Designing a nanobody against an EthD family reductase

An arginine on one strand of the target, an EthD family reductase from an Alphaproteobacteria bacterium, meets both the CDR2 and CDR3 loops of the starting nanobody. Two more arginines reach into the site from helices.

Target sequence: MSKTLIMVMVEKPESVSDNEFNRLYSDDHIPALLGVPGVHGAKRYKLNKVDGDLDVPTYFALYEVDSAETRSSEAWQTAANSGEWADKVRPLITKRMAITLDPID

Starting nanobody sequence: QVQLVETGGGLVQAGGSLRLSCATSGFTLSLYDAGWYRQAPGKERELVASIAVDFETYYADSVKGRFTISRDNAKNTISLEMNSLKPDDTAVYYCNIRRNGYPGETNWGQGTQVTVSS

A model of the two together, with the target as the first chain:
């Protein structure tokens, strides 16, 4: 059964190294969000290329969730503001976007 | 013309609550990250809370659990609900916006005074 997807796109802050950014995202932030009720999976991707001229951020996180409201829930907001990611990386992000996708079938 | 007008400041007893509001005009709020900063006498301006274009929030450790930032893009409003206020929260509070992806495009309000008496 297809689930709602949330795609979060962020640009890595220049002041944070690639290794530190990816470590905190994968090892601190993603696990915290996987504990939120209604989150069933998460995968991270790095932009390879864009065919066209849309300006998109470099890093993508795709979450399989129960509904669009999962990301706006108190549990999600609490988890997203927890941990070393929230203290060290999140305040430095100046380019981000989130897209919610409902299944067609 | 870009305008940010803060309201809701004032004098309140410790333990009390206030709700700050920032009315925005002259731009499309949904394209901007928003925040509340504060500056106490003799201190540098500090970020209190922010809410991104995608509604992700950040709170300074000193206010977590007590303050809540929100935005209403349809009403061009950014709000800060402040509960369990302490004398250390006394400061001028400023509304700020910054264009997502264009950090040099930033604007500030004139500020509103919050005074918490012990």
């Amino acid at each position: 059964m297809s689930k709602t997807l949330i795609m979060v796109m962020v640009e890595k802050p220049e002041s944070v190294s690639d290794n530190e950014f990816n470590r905190l995202y994968s090892d601190d932030h993603i696990p915290a969000l996987l504990g939120v009720p209604g989150v069933h999976g998460a995968k991270r991707y790095k932009l390879n290329k864009v065919d066209g001229d849309l300006d998109v951020p470099t890093y993508f996180a795709l979450y399989e969730v129960d509904s669009a409201e999962t990301r706006s829930s108190e549990a999600w907001q609490t988890a997203a503001n927890s941990g070393e990611w929230a203290d060290k990386v999140r305040p430095l992000i100046t380019k981000r976007m989130a897209i919610t996708l409902d299944p067609i079938d | 013309q870009v305008q940010l007008v803060e309201t809701g400041g004032g004098l309140v007893q410790a333990g009390g609550s206030l709700r700050l509001s920032c009315a925005t005009s002259g731009f499309t709020l949904s394209l901007y990250d928003a925040g509340w900063y504060r500056q106490a006498p003799g201190k540098e301006r500090e970020l209190v809370a922010s809410i991104a274009v995608d509604f992700e929030t950040y709170y300074a450790d000193s206010v977590k659990g007590r303050f809540t930032i929100s935005r209403d893009n349809a009403k061009n409003t950014i709000s800060l609900e402040m509960n369990s206020l302490k004398p250390d929260d006394t400061a001028v509070y400023y509304c700020n916006i910054r264009r997502n992806g264009y950090p040099g495009e930033t604007n500030w309000g004139q500020g509103t005074q919050v005074t918490v008496s012990s």

The structures are predictions, and every gain, loss or tie described here is likewise a computed estimate rather than a measurement. Numbering runs sequentially along each chain, not by an antibody scheme. All mutations are in the binder, and each variant is compared with its parent, the best design so far.

Variant 1. E56D+G101Y alters two loops. In CDR2, E56 forms salt bridges with target R71 and R90, lies against R96 and hydrogen-bonds to W76; in CDR3, G101 makes a backbone-to-backbone hydrogen bond with target T94. The variant ranks far worse and is dropped. No reliable binding pose emerges, and the blame cannot be divided between the mutations from this result alone.

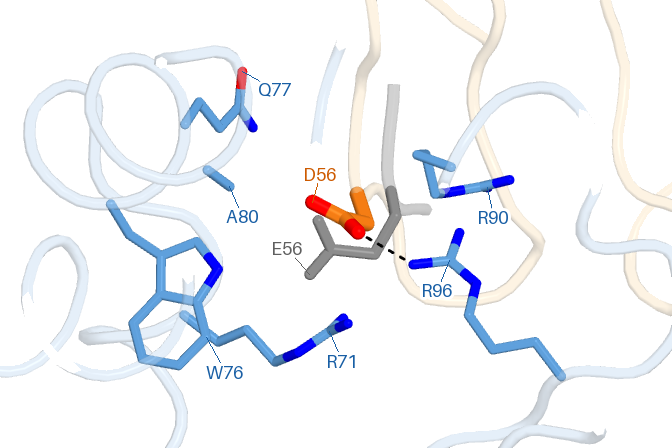
E56D beside target R71, W76, R90 and R96, with the old side chain gray, the new one orange and target residues blue. Each close-up shows one of several predicted models, with close polar atoms joined by dashes; the text counts only contacts that most of the models share.

Variant 2. Y58F removes the hydroxyl from a CDR2 ring that rests on target P91. The modelled interaction gets weaker, so the parent stays. The variant cannot be placed with confidence. The ring's polar tip may matter, although the parent's contacts do not show why.

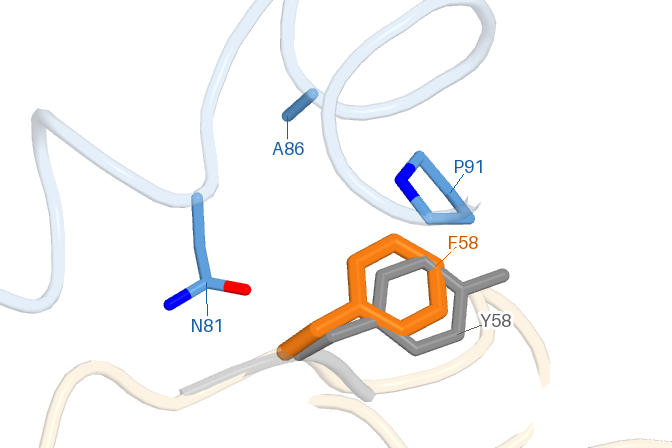
Y58F near target N81, A86 and P91.

Variant 3. Y59L replaces a CDR2 tyrosine that only grazes target N81. This variant is superior by the score and becomes the parent. L59 makes a backbone hydrogen bond to target N81, and binder D54 gains contact with target M97. The smaller side chain may let the loop settle more favorably against the target.

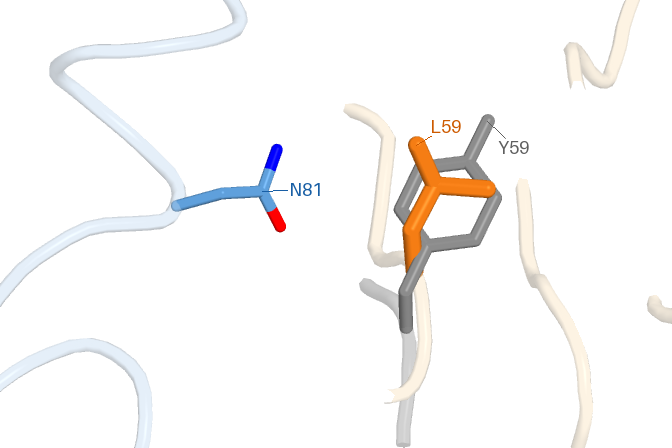
Y59L next to target N81.

Variant 4. E56D, now alone, shortens the acid that pairs with target R71 and R90 and lies against R90 and R96. It ranks better and is carried forward. D56 keeps that packing, but its salt bridges now go to target R90 and R96, so the shorter reach seems to position the charge well between them. In hindsight, G101Y is the likelier culprit in variant 1, though the parents differ.

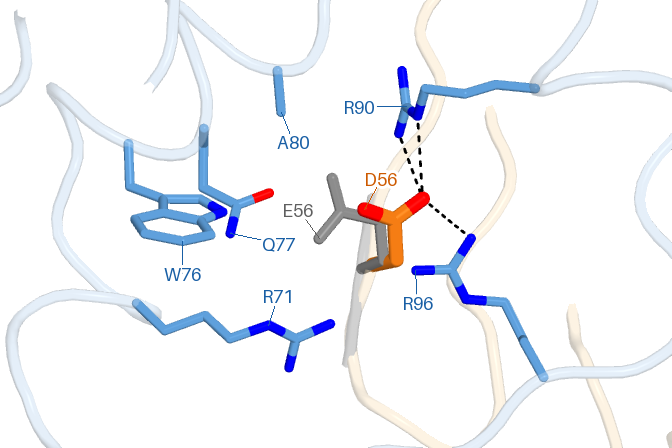
E56D among target R71, W76, R90 and R96.

Variant 5. F55L trims a CDR2 residue that just brushes target Q77. The ranking is essentially unchanged, and F55 stays. L55 has no lasting contact with the target, while binder Y58 picks up one with target A86. The ring at position 55 probably contributes little to the interface.

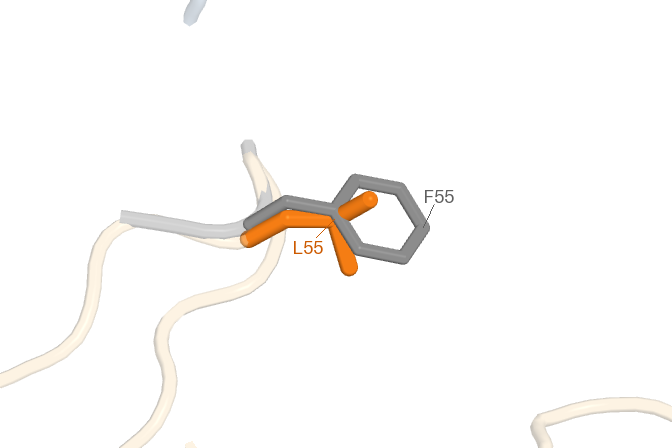
F55L, with no target residue near enough to be drawn.

Variant 6. D33E+G101F lengthens a CDR1 acid at the fringe of target T94 and replaces the glycine bonded to that residue's backbone. The result is far inferior by the score and is discarded. It has no dependable pose. As in variant 1, a ring at position 101 may disrupt the close approach of the backbones, but D33E could also contribute.

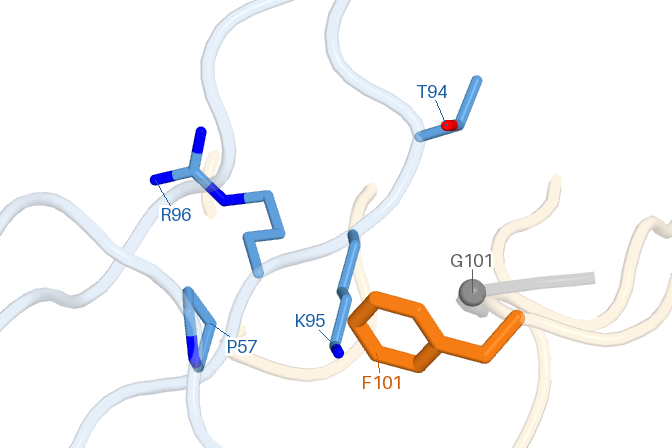
G101F overlaid on the parent's pose, near target T94, K95 and R96.

Variant 7. N100L changes the CDR3 asparagine that hydrogen-bonds to the backbone of target R96. The modelled interaction gets much weaker, and N100 is retained. No convincing complex is predicted. Leucine is similar in size but its side chain cannot hydrogen-bond, which suggests that the amide is what counts.

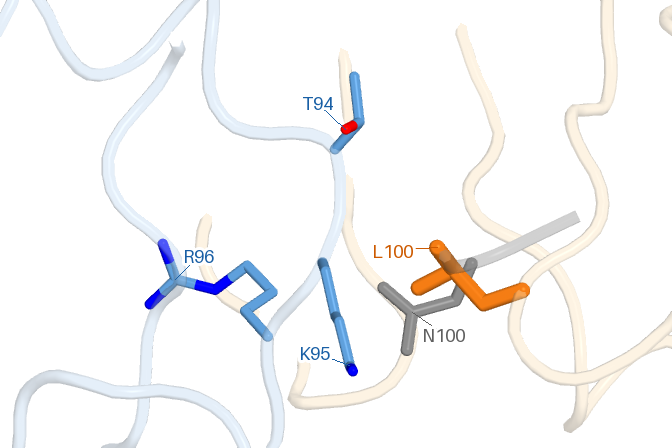
N100L overlaid on the parent's pose, beside target T94, K95 and R96.

Variant 8. D54F puts a ring in place of a CDR2 aspartate that has salt bridges to target R71 and R96, a backbone hydrogen bond to R71, and packing against R96, M97 and A98. It ranks far worse, leaving the parent in place. The pose is uncertain, but losing the charge between two arginines and adding bulk are both plausible causes.

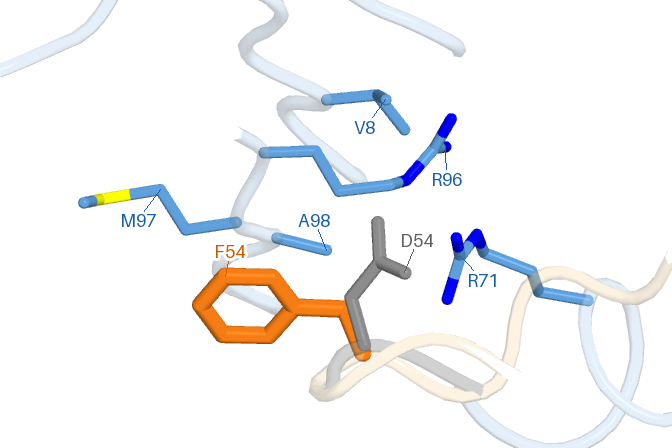
D54F overlaid on the parent's pose, among target V8, R71, R96, M97 and A98.

Variant 9. D56N swaps an amide for the carboxylate that pairs with target R90 and R96. By the score this is greatly inferior, so D56 stays. The prediction settles on no trustworthy arrangement. Because asparagine nearly preserves the shape of aspartate, the loss points to the negative charge.

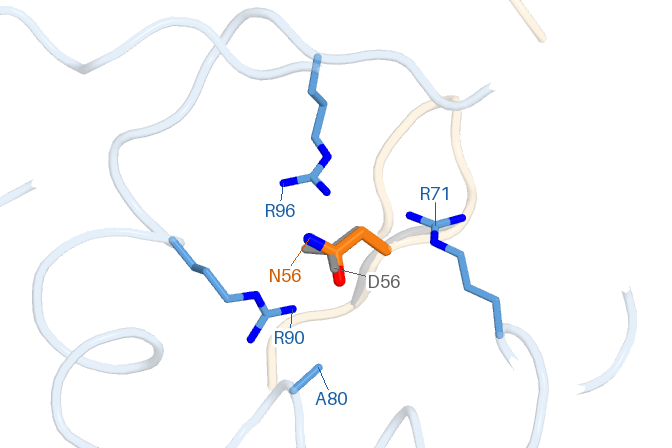
D56N overlaid on the parent's pose, with target R71, R90 and R96.

Variant 10. L29F+Y58W enlarges two residues: L29 in CDR1, which has no persistent target contact, and Y58, which sits on target P91. The modelled interaction gets stronger, and both mutations enter the parent. F29 still has no steady partner, whereas W58 spreads over target A86, R90 and P91 and hydrogen-bonds to the A86 backbone. A broader ring with an NH donor is the likely reason, although neither mutation is tested alone.

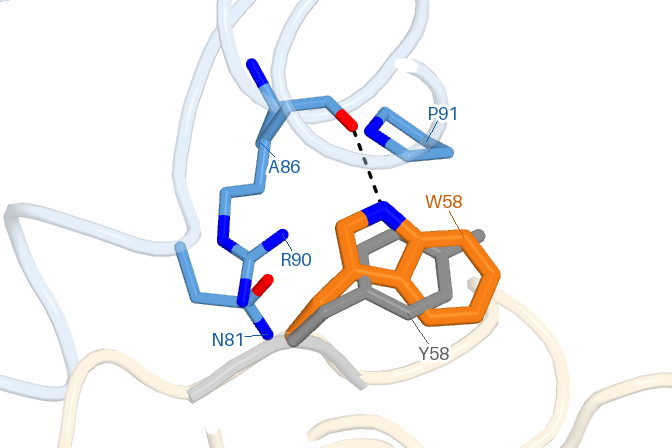
Y58W with target N81, A86, R90 and P91.

Variant 11. W58F+L59Y exchanges that tryptophan, with its contacts to target A86, R90 and P91, and restores tyrosine where L59 has a backbone bond to target N81. The pair ranks far worse and is rejected. F58 touches the same three residues but loses the hydrogen bond, while Y59 keeps its backbone bond and adds packing on target N81. The missing donor fits the setback of Y58F, but this variant also undoes the favorable Y59L, so both mutations may matter.

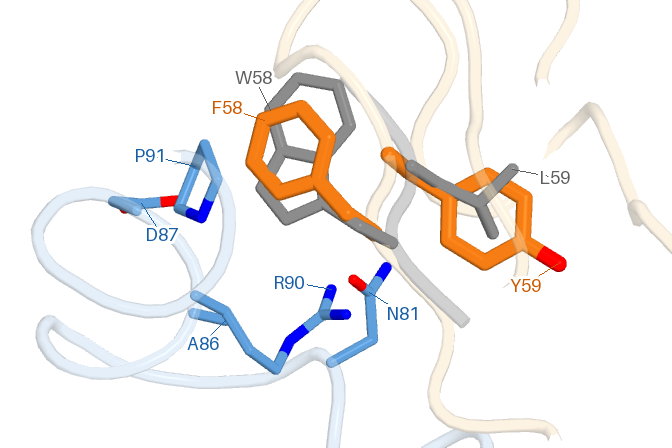
W58F+L59Y facing target N81, A86, D87, R90 and P91.

Variant 12. S50N extends a CDR2 serine that lightly touches target R90. The modelled interaction weakens, and the parent is kept. N50 finds no stable target contact, and the salt bridge from binder framework K64 to target D87 disappears. The larger side chain may shift the fit without offering anything in return here.

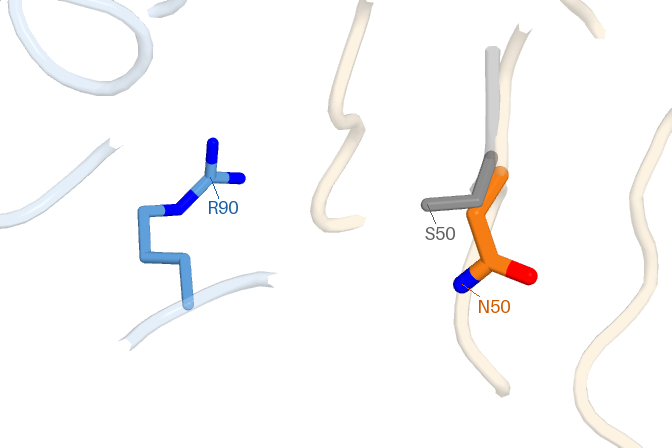
S50N near target R90.

Variant 13. L59T+N100D changes two hydrogen-bonding positions, the first linked to target N81 and the second to the backbone of target R96. This combination is far inferior by the score and is set aside. There is no reliable pose to inspect. Aspartate, like leucine in variant 7, lacks the donor group of asparagine, which could explain both results, though L59T may share the blame.

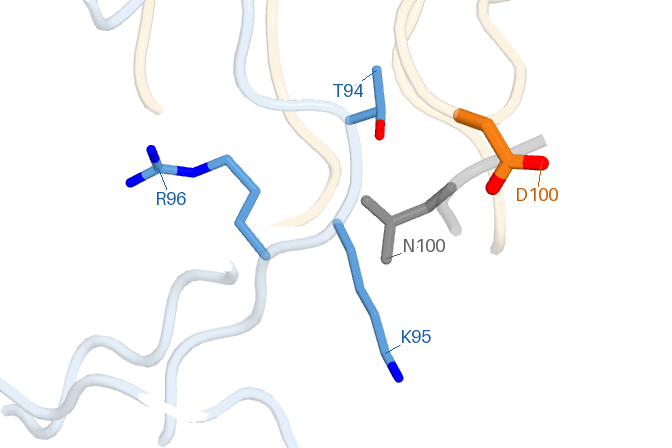
N100D overlaid on the parent's pose, alongside target T94, K95 and R96.

Variant 14. D33L+D54E removes the acid skimming target T94 and lengthens the one bridging target R71 and R96. The modelled interaction becomes much weaker, and neither mutation is kept. The binder cannot be confidently positioned. Since glutamate preserves the charge, position 54 may need the shorter reach of aspartate, but D33L could equally be responsible.

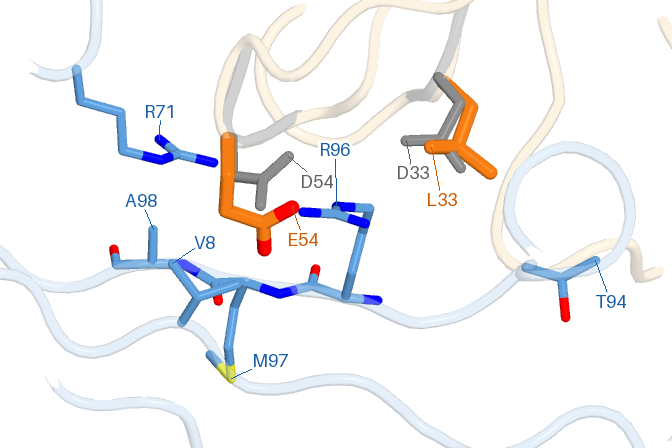
D33L+D54E overlaid on the parent's pose, with target R71, T94, R96, M97 and A98.

Variant 15. G101N adds a polar side chain to the glycine paired with the backbone of target T94. It ranks far worse, so glycine remains. No credible pose is found. This single mutation, together with the earlier tyrosine and phenylalanine variants, suggests that the position needs glycine's small size or its unusual backbone freedom.

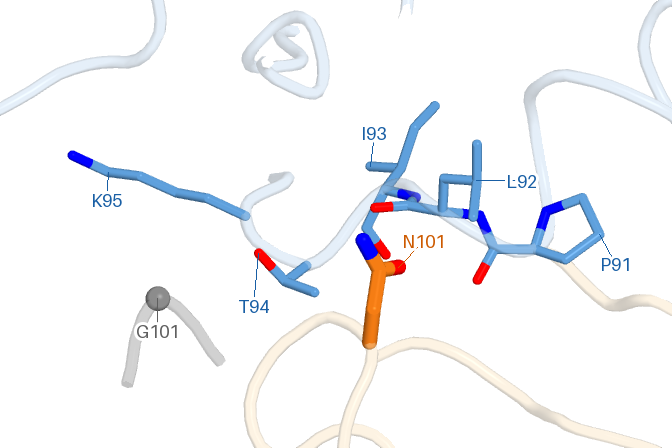
G101N overlaid on the parent's pose, along target P91 through K95.

Variant 16. S50N+G104D combines the change to the serine grazing target R90 with one at a CDR3 glycine that has no regular target contact. The variant ranks better and replaces the parent. N50 now hydrogen-bonds to target R90, while D104 gains no steady partner. Binder D54 stops packing against target R71, and binder K64 again loses its salt bridge to target D87, so that loss alone hardly explains variant 12. Because S50N by itself ranks worse on the same parent, D104 makes the difference, alone or together with N50. It may act through loop shape or overall charge, but the contacts do not show how.

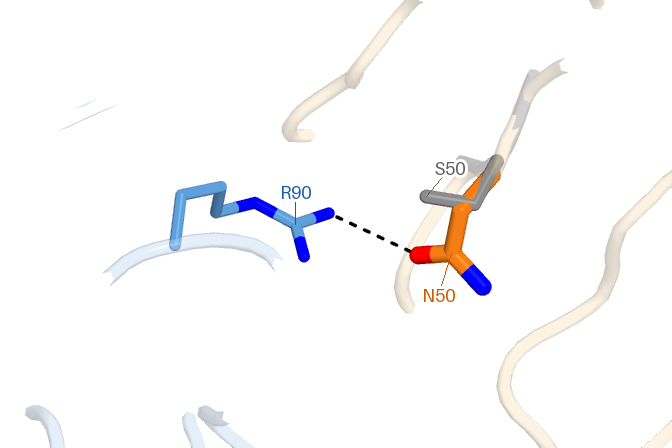
S50N beside target R90.

The best design overall is variant 16, which carries L29F+S50N+E56D+Y58W+Y59L+G104D. It ranks far better than the start, and its interface is predicted with confidence.

Final nanobody sequence: QVQLVETGGGLVQAGGSLRLSCATSGFTFSLYDAGWYRQAPGKERELVANIAVDFDTWLADSVKGRFTISRDNAKNTISLEMNSLKPDDTAVYYCNIRRNGYPDETNWGQGTQVTVSS

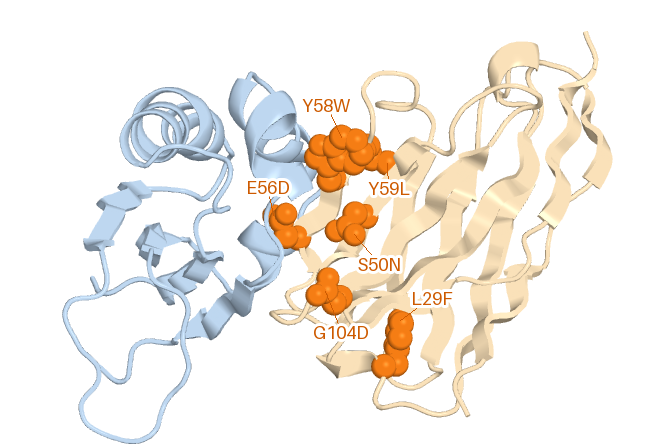
The whole final complex, with the target pale blue, the binder pale orange and side chains that differ from the start as orange spheres.

Against this target, the predictions favor short acidic side chains in CDR2 facing the arginines: binder D54 between target R71 and R96, and binder D56 between target R90 and R96. At binder position 58 they favor a broad ring with a hydrogen-bond donor, covering target R90 and P91 and reaching the A86 backbone, with leucine preferred to tyrosine at position 59. In CDR3, they favor an amide at position 100 for the backbone of target R96 and glycine at 101 for that of target T94. Binder N50 is favored only in the company of D104, while position 55 accepts either phenylalanine or leucine.

The changes to avoid, by the same predictions, are removing the charge at binder position 54 or 56, placing phenylalanine at 58, giving up the amide at 100 and adding a side chain at 101.